The binder, a nanobody (VHH), covered a mostly helical surface of an addiction module antidote protein from Pseudomonadota. This surface combined a stretch of valine, leucine and alanine side chains with several charged residues and adjoining loops.

Target sequence, possibly one domain of the protein: MSESGSSHDSLSPVDLKLLQKAFATGDQAVIVDALGVVARAKGMTAVAQATGVTRKALYIALGEGGNPRFSTLLAVADALGFRLQVAEKK

Starting nanobody: QVQLQESGGGLVQPGGSLRLSCSASGSISSFAGMGWYRQALGKQRELVANIFIRGFEFYIDSVKGRFTISRDNAKNMVYLQMNSLKPEDTAVYFCNAYPSRYSDSGDDPPYWGQGTQVTVSS

All structures and outcomes were computational predictions, and none was measured in a laboratory. Numbering is sequential along each chain and follows no antibody scheme. Target residues are labelled as such, and all others belong to the binder.

At the start, F52, F56 and F58 of CDR2 lay over a hydrophobic patch that included target V14, L18, A22, V30, A34 and V37. In CDR3, the backbone of P99 and S100 hydrogen-bonded to target R40, while D107 reached a polar site around target T45, R55 and Y59. Each design was made from, and compared with, the best sequence so far, called the parent.

D107N was predicted to be damaging. The aspartate had formed a salt bridge with target R55 and hydrogen bonds with target T45, Y59 and the M44 and T45 backbone. Asparagine, similar in shape but uncharged, only grazed target R55 and Y59. Neighbouring D108 took over the bonds to those two residues, suggesting that this site favoured a carboxylate.

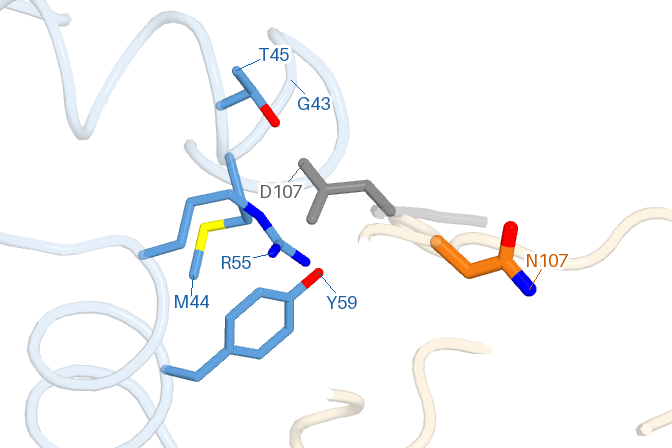
D107N beside target M44, T45, R55 and Y59, with the old side chain in gray, the new one in orange and target residues in blue. Each close-up shows one of several predicted models, with close polar atoms joined by dashes; the text counts only contacts that most of the models share.

R54F/Y98T underperformed the parent in silico. Phenylalanine at 54 still lay against target A29 and D33 but could not reproduce the arginine's salt bridge to the latter. The short threonine at 98 touched target R40 without reaching target V37 and A41, as tyrosine had. Either loss could have been responsible.

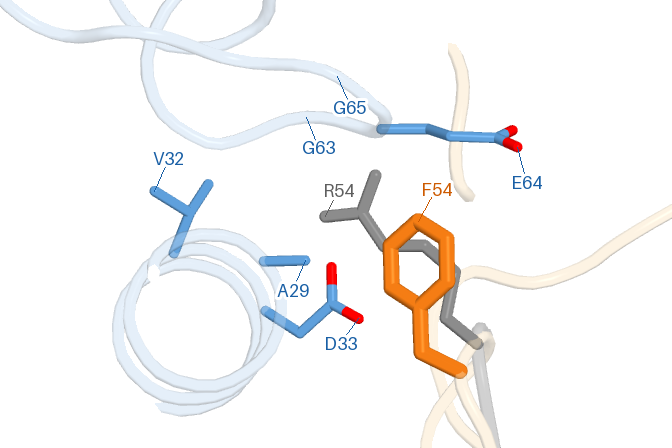
R54F with target A29, D33 and E64.

With A32L, computed binding went up. Alanine at this CDR1 position had touched only target R40, whereas leucine also met target D33, G36, V37 and G63, probably filling space left empty beside the helix. In CDR3, D107 lost its hold on the target backbone, and D108 gained bonds to target T45 and R55. This design became the parent.

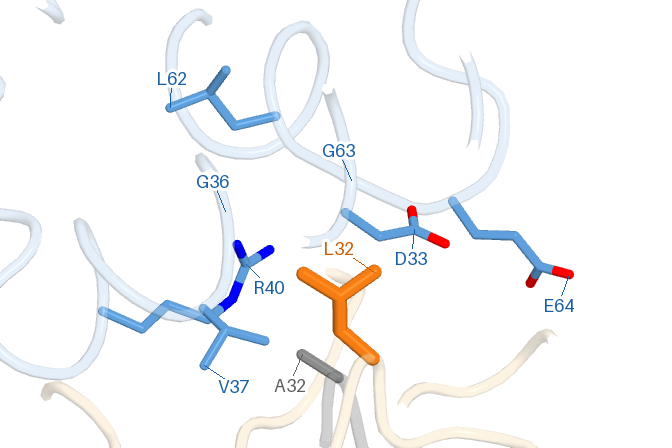
A32L among target D33, G36, V37, R40 and G63.

F58V was expected to reduce affinity. The ring had spanned target V14, K17 and L18, while valine met target L18 and K21, and nearby F56 lost contact with target K21 and A22. Valine was apparently too small to cover the same surface, and a new salt bridge from framework D61 to target K21 did not compensate.

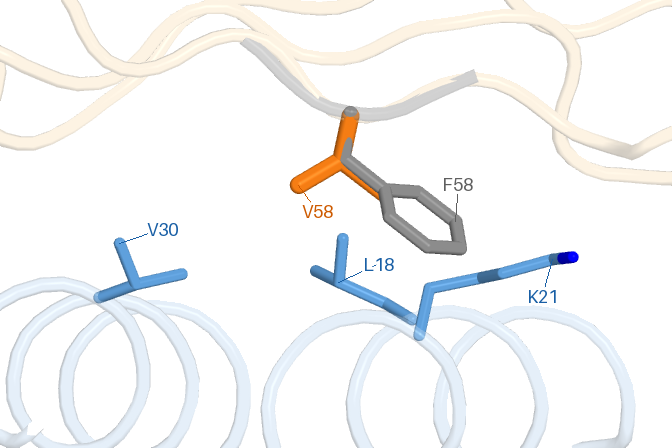
F58V near target L18, K21 and V30, with the old binder laid onto the new pose.

Predicted affinity was much lower with F58R. Arginine still touched target V14 and L18 and even formed a salt bridge with target D15, but contacts of L32, F52 and I53 with target G63, A34 and E64, respectively, disappeared. An ion pair seemed a poor exchange for an aromatic ring on this largely nonpolar patch.

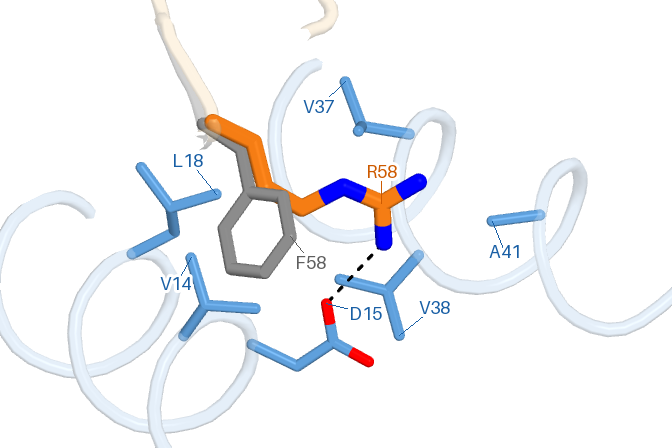
F58R near target V14, D15 and L18, with the old binder laid onto the new pose.

R54T/Y98W/Y102P outperformed the parent in silico. T54 replaced the salt bridge to target D33 with side-chain and backbone hydrogen bonds, and added contact with target V30. W98 offered a larger ring to the same partners, target V37, R40 and A41. P102 stayed against target Y59 but gave up target R55 and K56, while the G106 backbone gained a hydrogen bond to target R55. This comparison could not apportion the gain, and all three mutations were carried forward.

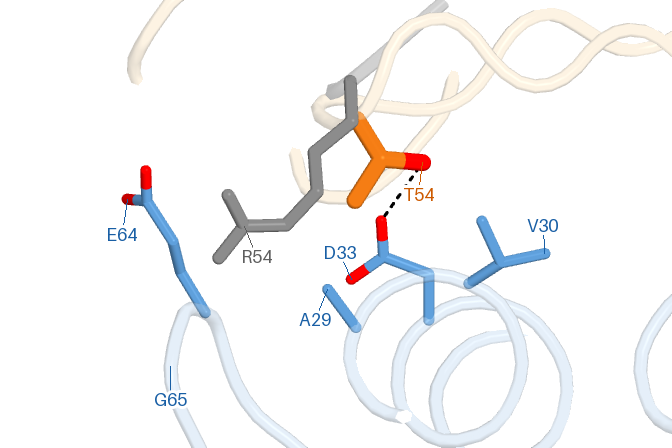
R54T with target A29, V30 and D33.

F58K was predicted to be severely damaging. In the parent, F58 rested on target V14, K17, L18 and K21, but the mutant could not be placed reliably on the target. A positive charge between two target lysines, together with loss of the ring, was a plausible cause, although there were no dependable new contacts to confirm it.

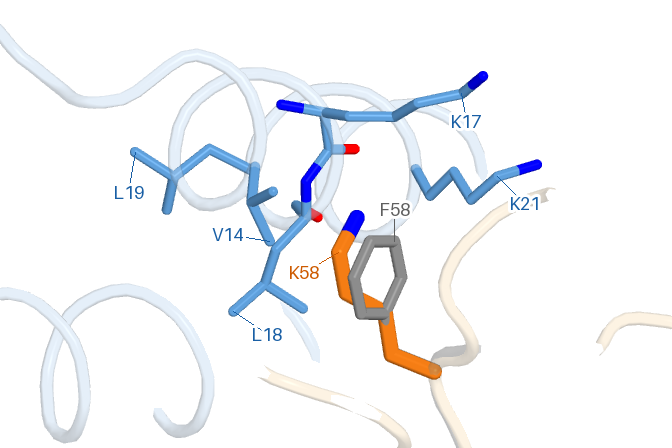
F58K laid onto the parent's pose, near target V14, K17, L18 and K21.

For F52H/T54V/F58A, computed binding went down sharply, and no trustworthy binding mode emerged. Histidine put a more polar ring where F52 had covered target L18, D33, A34 and V37. Valine lacked the hydroxyl that T54 had offered to target D33, and alanine removed the ring at 58. The individual effects could not be separated.

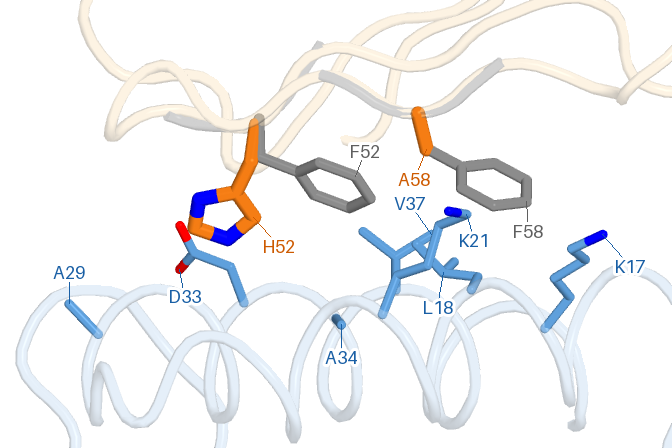
F52H and F58A laid onto the parent's pose, near target L18, K21, D33, A34 and V37.

The reversion T54R underperformed in silico. Threonine had fitted against target A29, V30 and D33 and hydrogen-bonded to the aspartate, whereas the restored arginine only brushed target A29 and D33 and did not recover its former salt bridge. In this background, a compact hydrogen-bonding residue appeared to suit the site better than a long, oppositely charged one.

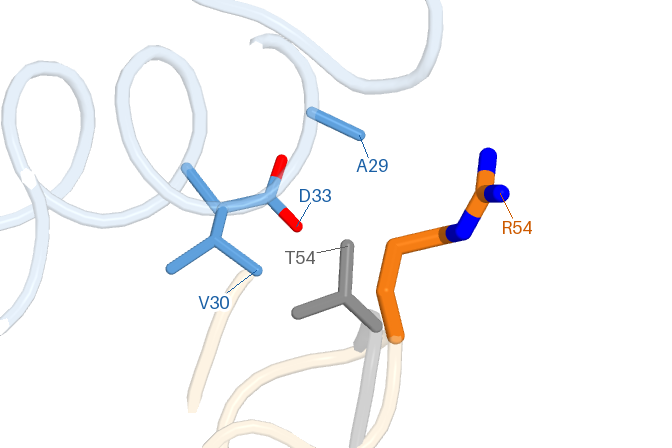
T54R with target A29, V30 and D33.

G33L/F58D was expected to reduce affinity greatly. L33 in CDR1 made fuller contact with target V37 than glycine had, but W98 lost its contact with that residue. D58 paired with target K21 and still touched target L18, yet neither it nor framework L47 now reached target V14. Uncovering this hydrophobic surface probably contributed, although G33L may also have been harmful.

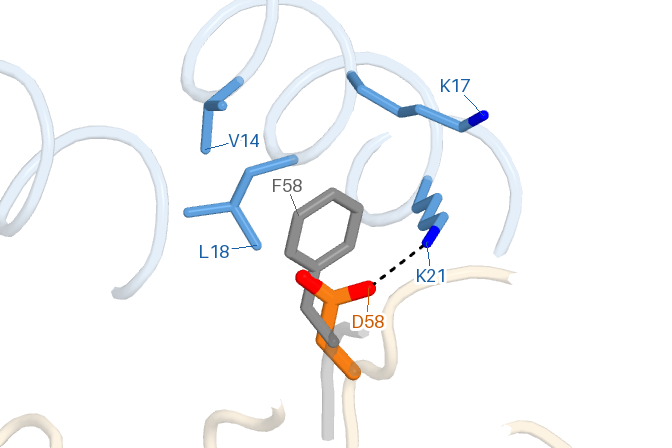
F58D with target V14, K17, L18 and K21.

Predicted affinity was far lower for L32Q/F58M/S100R, whose position on the target was too uncertain to assign contacts. Glutamine made the well-packed position 32 polar, and methionine replaced the rigid ring at 58 with a flexible chain. Arginine added positive charge where the S100 backbone had bonded to target R40. Any of these could have disturbed the interface.

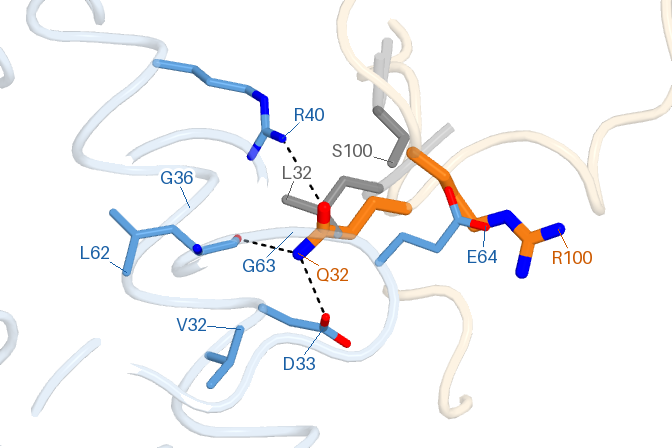
L32Q and S100R near target D33, G36, R40 and E64.

Computed binding also went down steeply with L32Y. Tyrosine hydrogen-bonded to target R40 and the target G36 backbone, but lacked leucine's contacts with target D33 and G63. The backbone hydrogen bonds from P99 and S100 to target R40, and from T54 to target D33, were lost as well. The bulky phenol seemed to form its own bonds at the expense of an existing network.

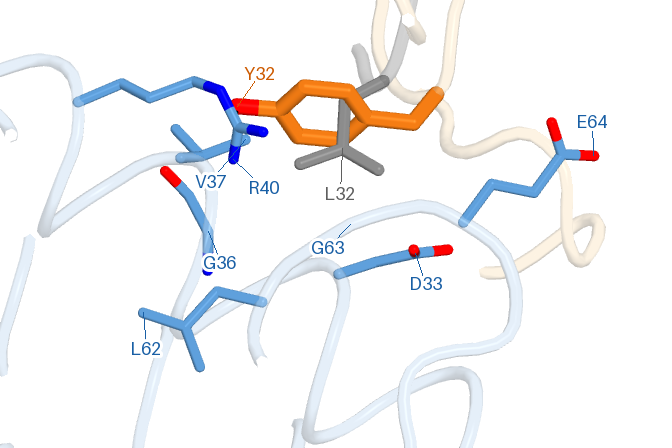
L32Y among target D33, G36, V37, R40 and G63.

L32F/I53Q was predicted to be damaging. Phenylalanine retained leucine's partners except target G63, and glutamine at 53 in CDR2 lay against target E64, as isoleucine had. These small contact changes did not clearly explain the result. A poor fit for rings at 32 would agree with L32Y, but I53Q was not tested separately.

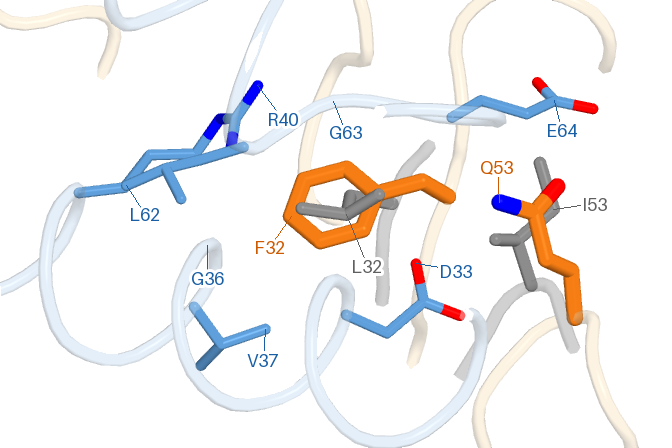
L32F and I53Q near target D33, V37, R40, G63 and E64.

F56S underperformed the parent by a wide margin in silico. The phenylalanine had covered target K21, A22, T25 and V30, of which serine reached only the last, and T54 lost its backbone hydrogen bond to target D33. A small polar side chain presumably left much of this surface exposed.

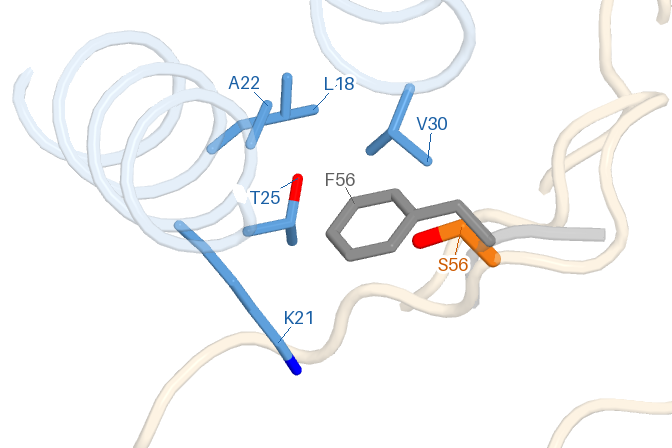
F56S with target K21, A22, T25 and V30.

F31M/S100Y was predicted to be advantageous and became the new parent. Y100 preserved the backbone hydrogen bond to target R40, hydrogen-bonded to target D33, and lay against target D33, G63 and E64. Meanwhile, L32 and I53 lost contact with target G63 and E64, respectively, and T54 lost its backbone bond to target D33. Neither residue at 31 touched the target consistently, so the tyrosine was the likelier contributor, though no design isolated it.

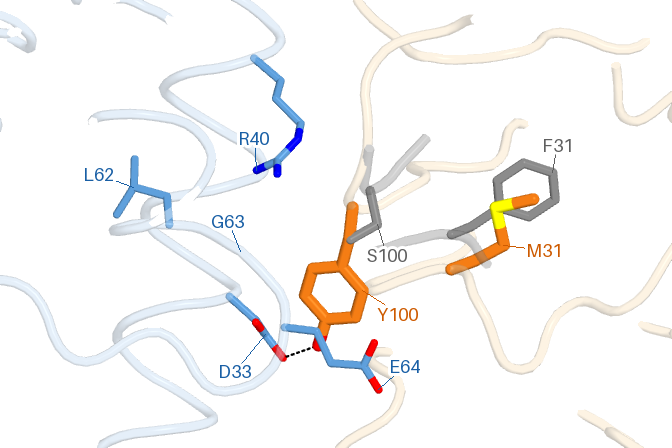
S100Y and F31M, shown with target D33, R40, G63 and E64.

F56L/D107G/D108I was expected to reduce affinity substantially, and it gave no reliable model of the complex. In the parent, D107 only skimmed target R55, whereas D108 formed a salt bridge with it and hydrogen-bonded to target Y59 and the target M44 backbone. The mutations removed both carboxylates and the ring at 56, so the harm could have arisen at the polar site, the hydrophobic patch or both.

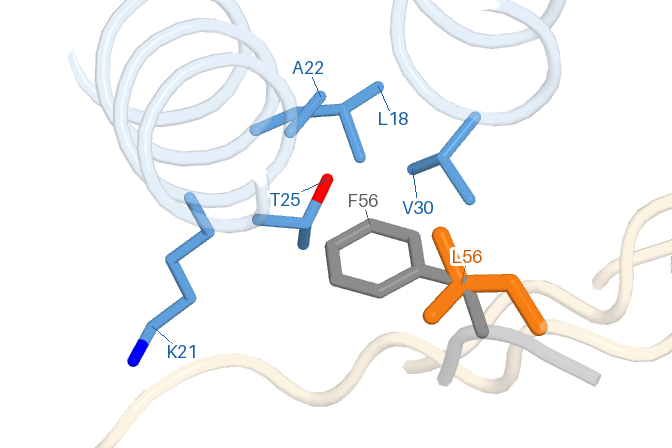
F56L near target L18, K21, A22, T25 and V30.

The best design overall was F31M/A32L/R54T/Y98W/S100Y/Y102P. Its predicted affinity was much higher than that of the starting nanobody, and its interface was modelled with confidence.

Final sequence: QVQLQESGGGLVQPGGSLRLSCSASGSISSMLGMGWYRQALGKQRELVANIFITGFEFYIDSVKGRFTISRDNAKNMVYLQMNSLKPEDTAVYFCNAWPYRPSDSGDDPPYWGQGTQVTVSS

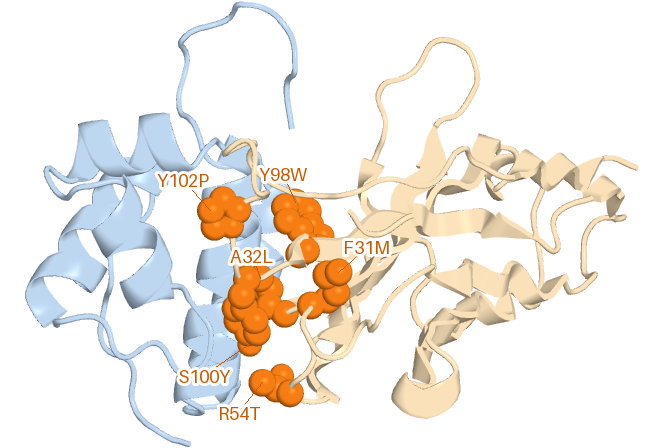
The whole final complex, with the target in pale blue, the binder in pale orange and the side chains that differ from the start as orange spheres.

Taken together, the predictions favoured aromatic cover of the target's hydrophobic helical surface by F52, F56 and F58, with framework L47 and I60 against target V14. The evidence was strongest at 58, where every replacement, alone or combined, lowered computed binding. A single mutation also supported F56, while F52 was changed only in combination. Near target D33, V37 and R40, the predictions preferred a medium-sized aliphatic leucine at 32 and a compact threonine at 54. The aromatic W98 and Y100 also sat here in the best design, although each arrived with other mutations.

On the polar side, the favoured designs kept backbone hydrogen bonds from positions 99 and 100 to target R40, and presented a CDR3 aspartate, first D107 and later D108, to target R55 and Y59. The predictions argued against small or charged residues at 58, a small polar residue at 56, tyrosine and possibly phenylalanine at 32, and removal of the engaged aspartate. New salt bridges or hydrogen bonds did not rescue designs that gave up aromatic cover of the hydrophobic patch or the backbone bonds to target R40.